# Shaping an antibody against a fimbrial assembly protein

A tryptophan sits on a strand of our target, its broad aromatic ring close to loops carrying both positive and negative charges. The target is a fimbrial assembly protein from Burkholderia sp. Bp8963, and the binder is an antibody Fv. Every structure and binding effect here is a computational prediction, with no experimental measurement behind it.

Target sequence: MYVSKPDGSTWYGTVELDAEDYTQQKFIKTLPVRVWTKRPDFNVMLMQPLKLSNGNYEMTHAKVALTSNAGDAEIAQGAPRKVTQVKLGSDGYDEVHNLKISVDVPIRQGAVSTNGSYSGGLVLMFEPAASAGGDTLPERGEPPFGK

Starting antibody: VH: EVQLVESGGGLIQPGGSLRLSCVVSGFTVSDHYMSWIRQAPGKGLEWVSVILTDDFALYADSVKGRFTISRDSSQNTLYLQMNSLRAEDTAVYYCARFLDKGLAWGQGTLVTVSS VL: DIQMTQSPSPLSASVGDRVTITCQASQDVGDDLNWYQQKPGKAPKLLIHDADNLEAGVPSRFSGSGSGTDFTFTISSLQPEDIATYYCQQDLYLPLTFGGGTKVEIK

Modelled complex:
């Protein structure tokens, strides 16, 4: 298994989410991710909830999804999501997927402004499928976002 | 019969350049993942680079930015362009083909980087 | 990167001895572990693929076992022609990674 940016370089560093539109109520980012696997299936999971905070408020409705040739897969904390790669090479499977991140601006409560700089960490685990001859549970394989 | 034959090794000064070749037979070079693996004298095996069927290439950190893996399907040949050579690049360089079940190896070509 | 640790290195034994080499992966590699023999001045030769499957033409005195992180390579009765360095290698992850090698010598 190998997980990288599409050009083969190392994982993403600090990433800024962009406003979806001029209302600035939703912030989104799409990050292309290349995944090589020996077998067609791999698992992806959030290792911790995605939380973006300015110290007083947290962004709401955080969503992480992986879009691939097999369709969209929403990724939840603590629950591995199976993704099937369909681009067959002679020696493995290798596709570029889109990692989609979205959050909503929090609702103001009281006199405290929701303005400010929001930040947090995104931590993902990618695991290859077990081999046909073994009952194995792969450890954390690739560097997570925000590690 | 599957064969991999490396050539282009030799003695070169630090900072110099060499291009290694691997002529393959019994299969088409573009149909398989191909790799370069090196072995310094008296040392173990070290992966150098791999090229995938879509020409996407990966490199060991020790050679990234200095070495380039490529191939020419019309000549059924794999290449390793080595630039800015250093003494620690001294090794036997093996061409290897990925199999479902391990690697198939050439006989190697010696690169010596010395003043 | 998956680190592969072999032991012992080196190893001396007599003809007819049972030789055991171990390989430990830093992460679970399932059964995706191969064993190679390298004789002096020669390229490595694949002996065992996927932990325990002998390549065609490899003598039956060679065997492999294990899964996950711990693997064993065995020569049941060491022969003079088995003088070589033995390497384990995983192919579940890229980059492919090798053990440090075990040089087998005859006393």
């Amino acid at each position: 298994m190998y997980v990288s940016k599409p050009d083969g370089s190392t994982w993403y560093g600090t990433v800024e989410l962009d406003a979806e539109d001029y209302t600035q109520q939703k912030f989104i980012k799409t990050l292309p991710v290349r995944v090589w696997t020996k077998r067609p299936d791999f698992n992806v999971m959030l290792m911790q909830p995605l939380k973006l905070s300015n110290g007083n408020y947290e962004m709401t409705h955080a969503k992480v999804a992986l879009t691939s040739n097999a369709g969209d897969a929403e990724i939840a904390q603590g629950a591995p999501r199976k993704v099937t790669q369909v681009k067959l090479g002679s020696d493995g499977y290798d596709e570029v997927h889109n990692l989609k991140i979205s959050v909503d601006v929090p609702i103001r409560q009281g006199a405290v402004s929701t303005n400010g700089s929001y930040s947090g960490g995104l931590v993902l685990m990618f695991e290859p499928a077990a081999s046909a001859g073994g009952d194995t549970l792969p450890e954390r394989g690739e560097p997570p976002f925000g590690k | 019969e599957v064969q991999l034959v490396e050539s282009g090794g030799g003695l070169i000064q630090p900072g110099g350049s060499l291009r290694l070749s691997c002529v393959v037979s019994g299969f088409t070079v573009s149909d398989h993942y191909m790799s370069w693996i090196r072995q310094a004298p008296g040392k173990g095996l070290e992966w150098v680079s791999v090229i995938l069927t879509d020409d996407f290439a990966l490199y060991a950190d020790s050679v990234k930015g200095r070495f380039t893996i490529s191939r020419d399907s019309s000549q059924n040949t794999l290449y390793l362009q080595m630039n800015s050579l250093r003494a620690e690049d001294t090794a036997v360089y093996y061409c290897a083909r990925f199999l479902d079940k391990g690697l198939a190896w050439g006989q190697g070509t010696l690169v010596t980087v010395s003043s | 990167d998956i680190q592969m640790t072999q032991s012992p290195s080196p190893l001396s034994a007599s003809v007819g001895d049972r030789v055991t080499i171990t390989c430990q992966a830093s992460q679970d590699v399932g059964d995706d572990l191969n064993w190679y023999q390298q004789k002096p001045g020669k390229a490595p030769k694949l002996l065992i693929h996927d932990a325990d499957n002998l390549e065609a033409g490899v003598p039956s005195r060679f065997s492999g076992s294990g899964s996950g992180t711990d693997f064993t390579f065995t020569i049941s009765s060491l022969q003079p022609e088995d003088i070589a360095t033995y390497y384990c290698q995983q192919d579940l992850y890229l980059p492919l990674t090798f053990g440090g090698g075990t040089k087998v010598e005859i006393k």

Numbering runs sequentially along each chain. Antibody residues carry VH or VL; all others, including that tryptophan, Trp36, belong to the target. We compare each variant with the parent sequence, the best design so far.

## 1. Three CDRs

With VH p.Asp100Arg / VL p.Gly30Phe / VL p.Tyr93Trp, computed binding stays about level. VH Asp100 only grazes Lys38, whereas arginine lies along the Leu88–Gly92 loop. VL Phe30 finds Arg39 and Pro128–Ala130, and VL Trp93 keeps the tyrosine's partners, Met1 and Pro128. The pose shifts, the extra contacts bring no net gain, and we keep the parent sequence.

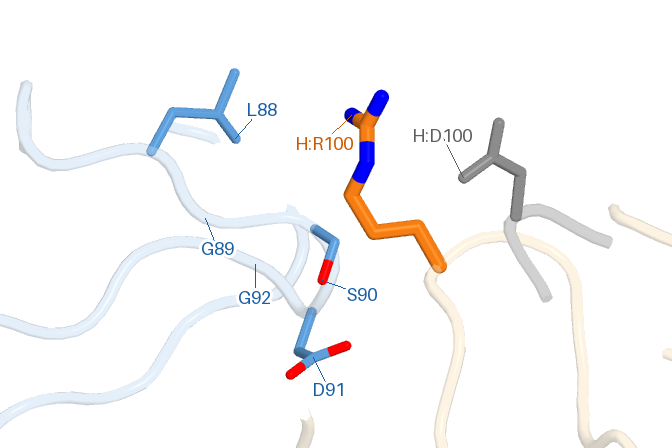
VH p.Asp100Arg beside Leu88–Gly92, with the old side chain gray, the new one orange and target residues blue. Here and below, any dashes link polar atoms that lie close in one sampled model; the discussion ignores those that don't recur across predictions.

## 2. VH 58 and 101, VL 30

Predicted binding is stronger with VH p.Leu58Ile / VH p.Lys101Asp / VL p.Gly30Phe. VH 58 still touches Tyr2, and VH 101 has no steady partner before or after. In CDR-L1, a ring replaces a contactless glycine and rests against Arg39, Pro128–Ala130 and Thr136. Covering this largely nonpolar patch plausibly helps, although variant 1 has the same ring without a gain. All three changes enter the parent sequence.

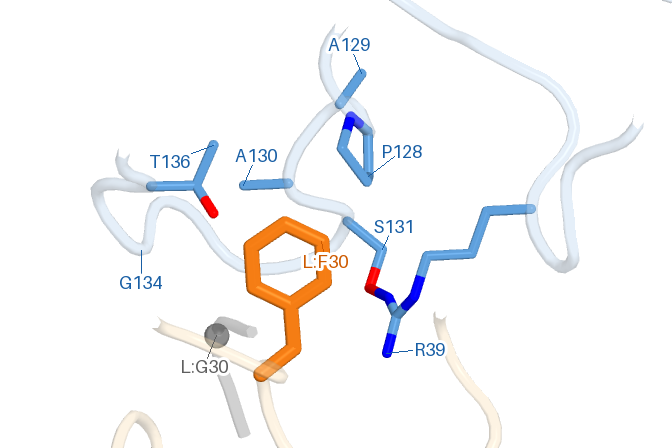
VL p.Gly30Phe with Arg39, Pro128, Ala129, Ala130 and Thr136.

## 3. Aspartate in CDR-H2

VH p.Phe56Asp ranks worse. The phenylalanine spans Tyr2, Pro6, Asp7, Gly8 and Arg34; aspartate keeps only Arg34, forming a salt bridge as the pose shifts. A charge pair apparently cannot replace that broad packing.

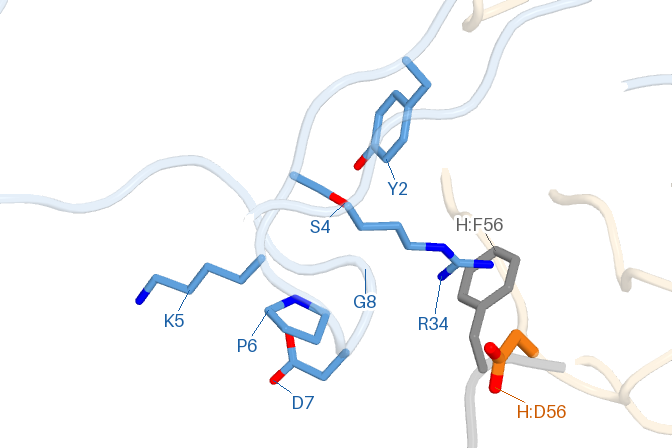
VH p.Phe56Asp with Tyr2, Ser4–Gly8 and Arg34.

## 4. Two glycines and a glutamine

VH p.Asp31Gly / VH p.Phe98Gly / VL p.Leu92Gln ranks about the same and is set aside. VH 31 is marginal either way, and VH 98 gives up its contact with Trp36. VL Gln92 preserves the leucine's backbone hydrogen bond to Met1 and its packing against Pro128, suggesting that a polar side chain can serve here.

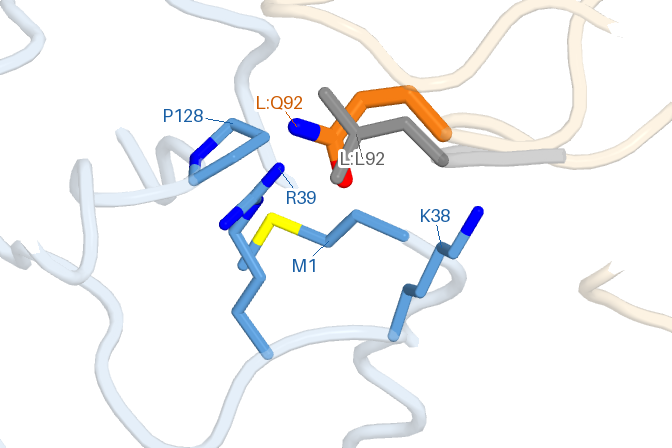
VL p.Leu92Gln with Met1, Lys38, Arg39 and Pro128.

## 5. Around Tyr2 and Trp36

For VH p.Ile58Leu / VH p.Phe98Leu / VL p.Leu94Gly, computed binding goes down sharply. No reliable pose emerges, so we can only reason from the parent sequence. There, VH Ile58 touches Tyr2, VH Phe98 touches Trp36, and VL Leu94 touches both. Removing that last side chain is a plausible cause, though it is not tested alone.

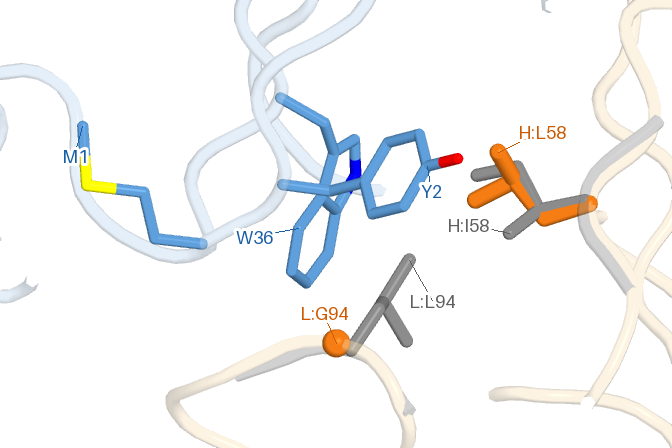
VL p.Leu94Gly and VH p.Ile58Leu laid onto the earlier pose, with Met1, Tyr2 and Trp36.

## 6. Glycine in CDR-L3

VL p.Leu92Gly makes predicted binding weaker. The backbone bond to Met1 survives, but packing on Pro128 disappears, and nearby salt bridges rearrange. This position seems to need a side chain that reaches the proline.

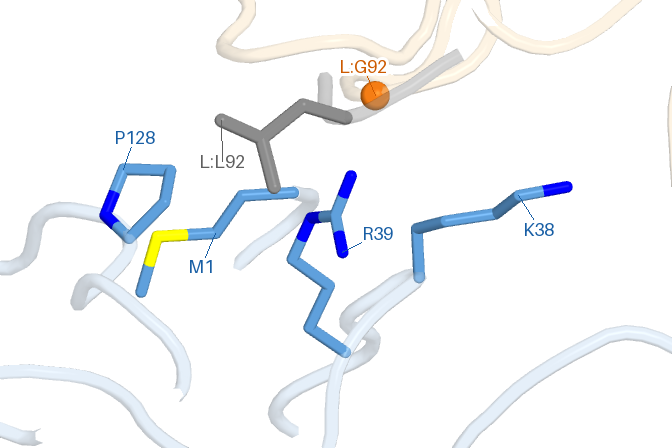
VL p.Leu92Gly with Met1, Lys38, Arg39 and Pro128.

## 7. Glutamine in CDR-H2

The modelled interface deteriorates with VH p.Phe56Gln. Glutamine reaches Asp7 and Arg34 but loses Tyr2, Pro6 and Gly8. Since it is neutral, lost coverage offers a better shared explanation than charge for this result and variant 3.

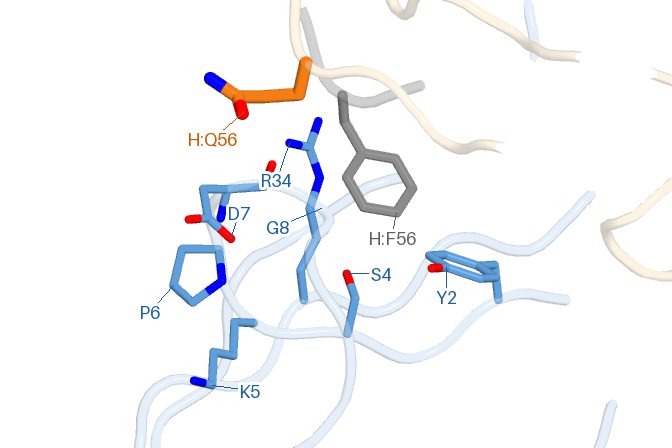
VH p.Phe56Gln with Tyr2, Ser4–Gly8 and Arg34.

## 8. Facing the target's N-terminus

VH p.Ile58Glu / VL p.Leu92Ile / VL p.Leu94Ile ranks far worse. Both CDR-L3 isoleucines retain the leucines' contacts, and VL Ile92 adds Lys38. VH Glu58 trades packing on Tyr2 for a hydrogen bond. Placing a charge on this aromatic patch may be costly, but the contacts alone hardly explain so large a drop.

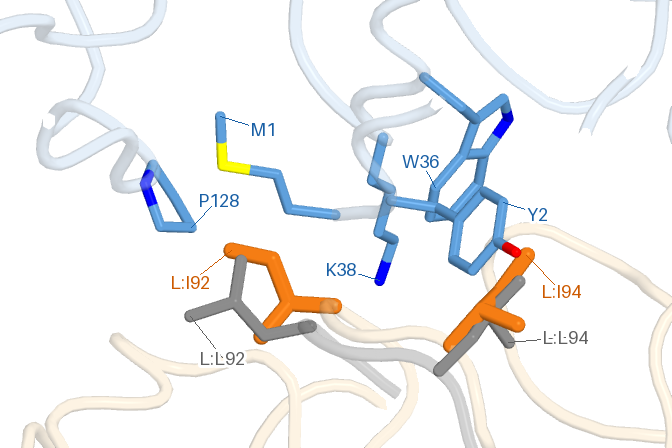
VL p.Leu92Ile / VL p.Leu94Ile with Met1, Tyr2, Trp36, Lys38 and Pro128, the old binder laid onto the new pose.

## 9. VH 54 and 56, VL 94

With VH p.Asp54Trp / VH p.Phe56Glu / VL p.Leu94Ile, predicted binding is much weaker, and the complex cannot be placed with confidence. The changes remove both the VH Asp54 salt bridge to Arg34 and the ring packed beside it, while reshaping the side chain on Tyr2 and Trp36. We cannot separate their effects.

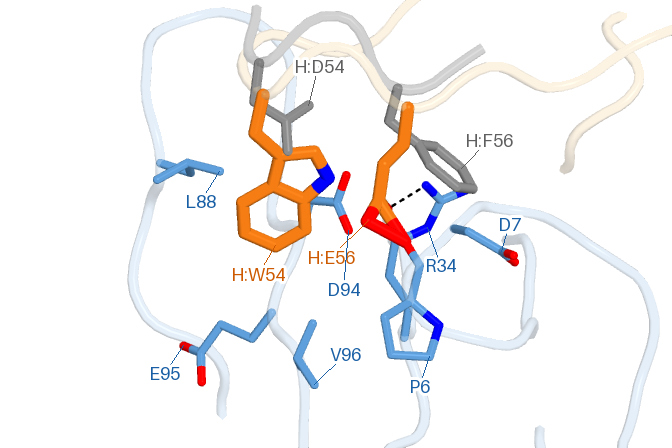
VH p.Phe56Glu and VH p.Asp54Trp with Pro6, Asp7, Arg34 and Asp94.

## 10. CDR-L1 and CDR-L3

VL p.Asp28Leu / VL p.Leu92Ile leaves computed binding essentially unchanged. VL 28 lets go of Thr136, a contact that looks dispensable, while VL Ile92 holds Met1 and Pro128 as leucine does. The parent sequence stands.

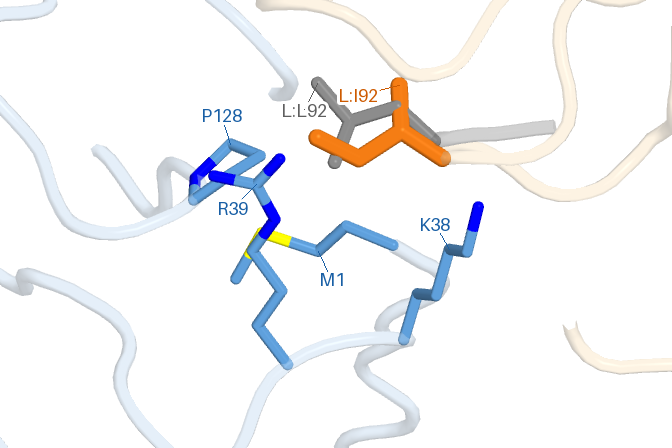
VL p.Leu92Ile with Met1, Lys38, Arg39 and Pro128.

## 11. Aromatics in CDR-L1

The modelled interface holds about steady with VL p.Phe30Tyr / VL p.Asp31Trp. In a shifted pose, VL Tyr30 keeps only Pro128, adding a hydrogen bond to its backbone. VL Trp31 exchanges a salt bridge to Arg39 for packing on Arg39, Leu137, Pro138 and Pro144. Gains and losses may cancel; neither change is kept.

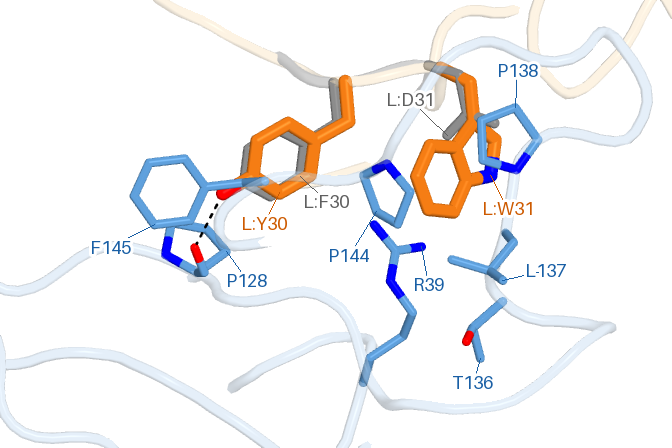
VL p.Phe30Tyr / VL p.Asp31Trp with Arg39, Pro128, Leu137, Pro138 and Pro144, the old binder laid onto the new pose.

## 12. Three nonpolar replacements

Computed binding goes down with VH p.Tyr33Phe / VH p.Phe56Ile / VL p.Leu92Val. VH Phe33 still packs on Trp36 and Asp91 but lacks the hydroxyl that bonds to the Asp91 backbone. VH Ile56 misses Tyr2 and Pro6, and VL Val92 keeps its partners as the pose shifts. Either VH loss could contribute.

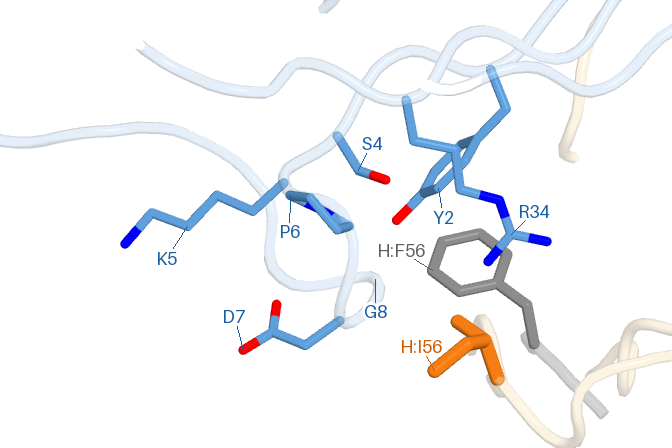
VH p.Phe56Ile with Tyr2, Ser4–Gly8 and Arg34.

## 13. VH 56, VL 31 and 94

The modelled interface deteriorates badly with VH p.Phe56Leu / VL p.Asp31Glu / VL p.Leu94Asn. The pose moves, VH Leu56 retains only Asp7 and Gly8, and VL 31 loses its salt bridge to Arg39. VL Asn94 keeps the backbone bond to Met1 but leaves Tyr2 and Trp36. All three changes shed contacts, so no single cause is established.

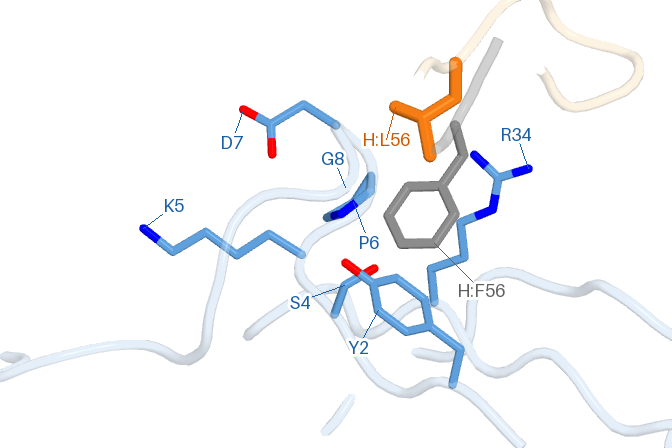
VH p.Phe56Leu with Tyr2, Ser4–Gly8 and Arg34.

## 14. Glycine and proline in CDR-H3

VH p.Phe98Gly / VH p.Asp100Pro ranks level with the parent sequence, which we retain. VH 98 loses Trp36, while VH 100 sheds both a salt bridge to Lys87 and a likely repulsion from Asp91. In the shifted pose, both new residues merely brush Asp91. As in variant 4, the VH Phe98 ring appears expendable.

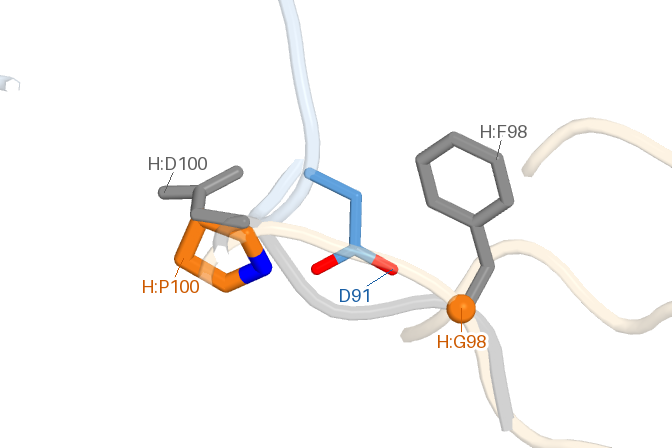
VH p.Asp100Pro and VH p.Phe98Gly near Asp91, the old binder laid onto the new pose.

## 15. Phenylalanine in CDR-H2

VH p.Leu52Phe improves the modelled interface. Leucine scarcely reaches Arg34 and Asp94, whereas the larger, flat ring settles against Trp36 and Asp94, probably filling space left open. The gain comes despite VL Asp32 and VL Asp50 losing their salt bridges to Lys38. We carry this change forward.

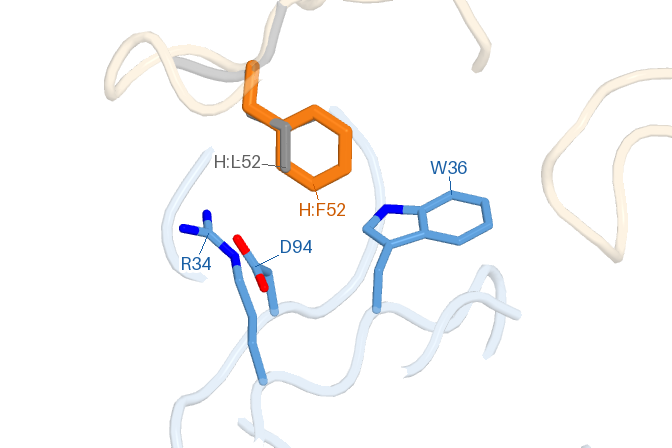
VH p.Leu52Phe with Arg34, Trp36 and Asp94.

## 16. Arginine in CDR-H3

Predicted binding is about the same with VH p.Asp100Arg. The aspartate sits near the like-charged Asp91; arginine packs on Asp91 and Gly92 and hydrogen-bonds with Lys38. That looks favorable, and the contacts do not explain the flat result. VH Asp100 stays.

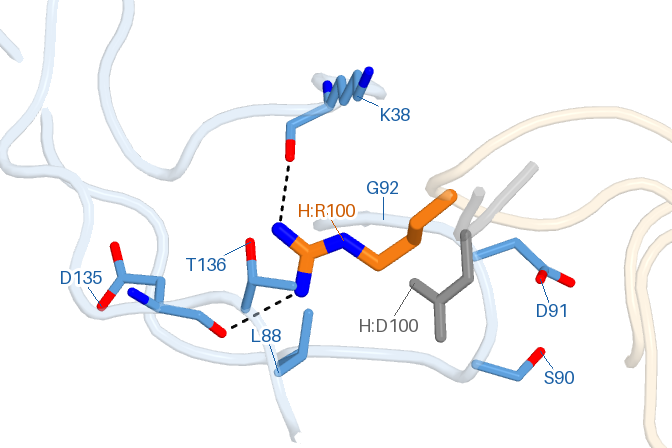
VH p.Asp100Arg with Lys38, Asp91 and Gly92, the old binder laid onto the new pose.

## 17. CDR-H3 and CDR-L3

Computed binding goes up with VH p.Phe98Asn / VL p.Leu94Ile, and both changes are kept. VH Phe98 by now only grazes Asp91, while the smaller, polar asparagine packs against it, perhaps a better match for an acidic loop. VL Ile94 preserves the contacts with Met1, Tyr2 and Trp36. Neither earns the credit alone, but this isoleucine now looks less likely to explain variants 8 and 9.

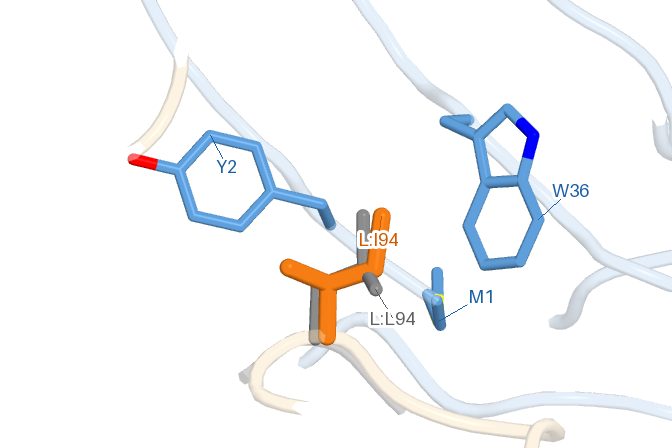
VL p.Leu94Ile with Met1, Tyr2 and Trp36.

## What this target wants

Variant 17 is the best design overall. It ranks far better than the start, with a confidently predicted interface.

Final antibody: VH: EVQLVESGGGLIQPGGSLRLSCVVSGFTVSDHYMSWIRQAPGKGLEWVSVIFTDDFAIYADSVKGRFTISRDSSQNTLYLQMNSLRAEDTAVYYCARNLDDGLAWGQGTLVTVSS VL: DIQMTQSPSPLSASVGDRVTITCQASQDVFDDLNWYQQKPGKAPKLLIHDADNLEAGVPSRFSGSGSGTDFTFTISSLQPEDIATYYCQQDLYIPLTFGGGTKVEIK

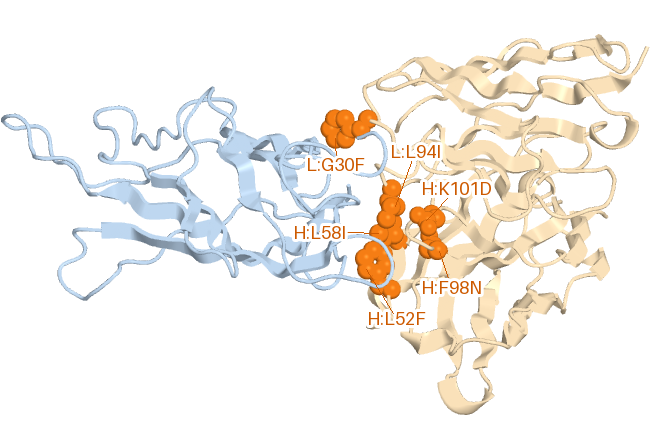
The final complex, with the target pale blue, the binder pale orange and side chains that differ from the start as orange spheres.

The predictions favor hydrophobic cover for Tyr2 and Trp36. The clearest evidence is for phenylalanine at VH 52, against Trp36, and at VH 56, spanning Tyr2, the Pro6–Gly8 loop and Arg34. Leucine or isoleucine at VH 58 and VL 94 completes this patch.

CDR-L3 holds Met1 through backbone hydrogen bonds, and VL 92 needs a side chain that reaches Pro128, where VL Phe30 and VL Tyr93 also pack. Around these contacts, the favored design pairs VH Asp54 with Arg34, VL Asp91 with Lys38 and VL Asp32 with Arg39, while VH Tyr33 and VH Asn98 meet Asp91.

The predictions argue against replacing VH Phe56 or putting glycine at VL 92. Less certainly, because they come only in combinations, they disfavor glycine or asparagine at VL 94, glutamate at VH 58 and tryptophan at VH 54. On this surface, keeping broad packing appears to matter more than adding a salt bridge.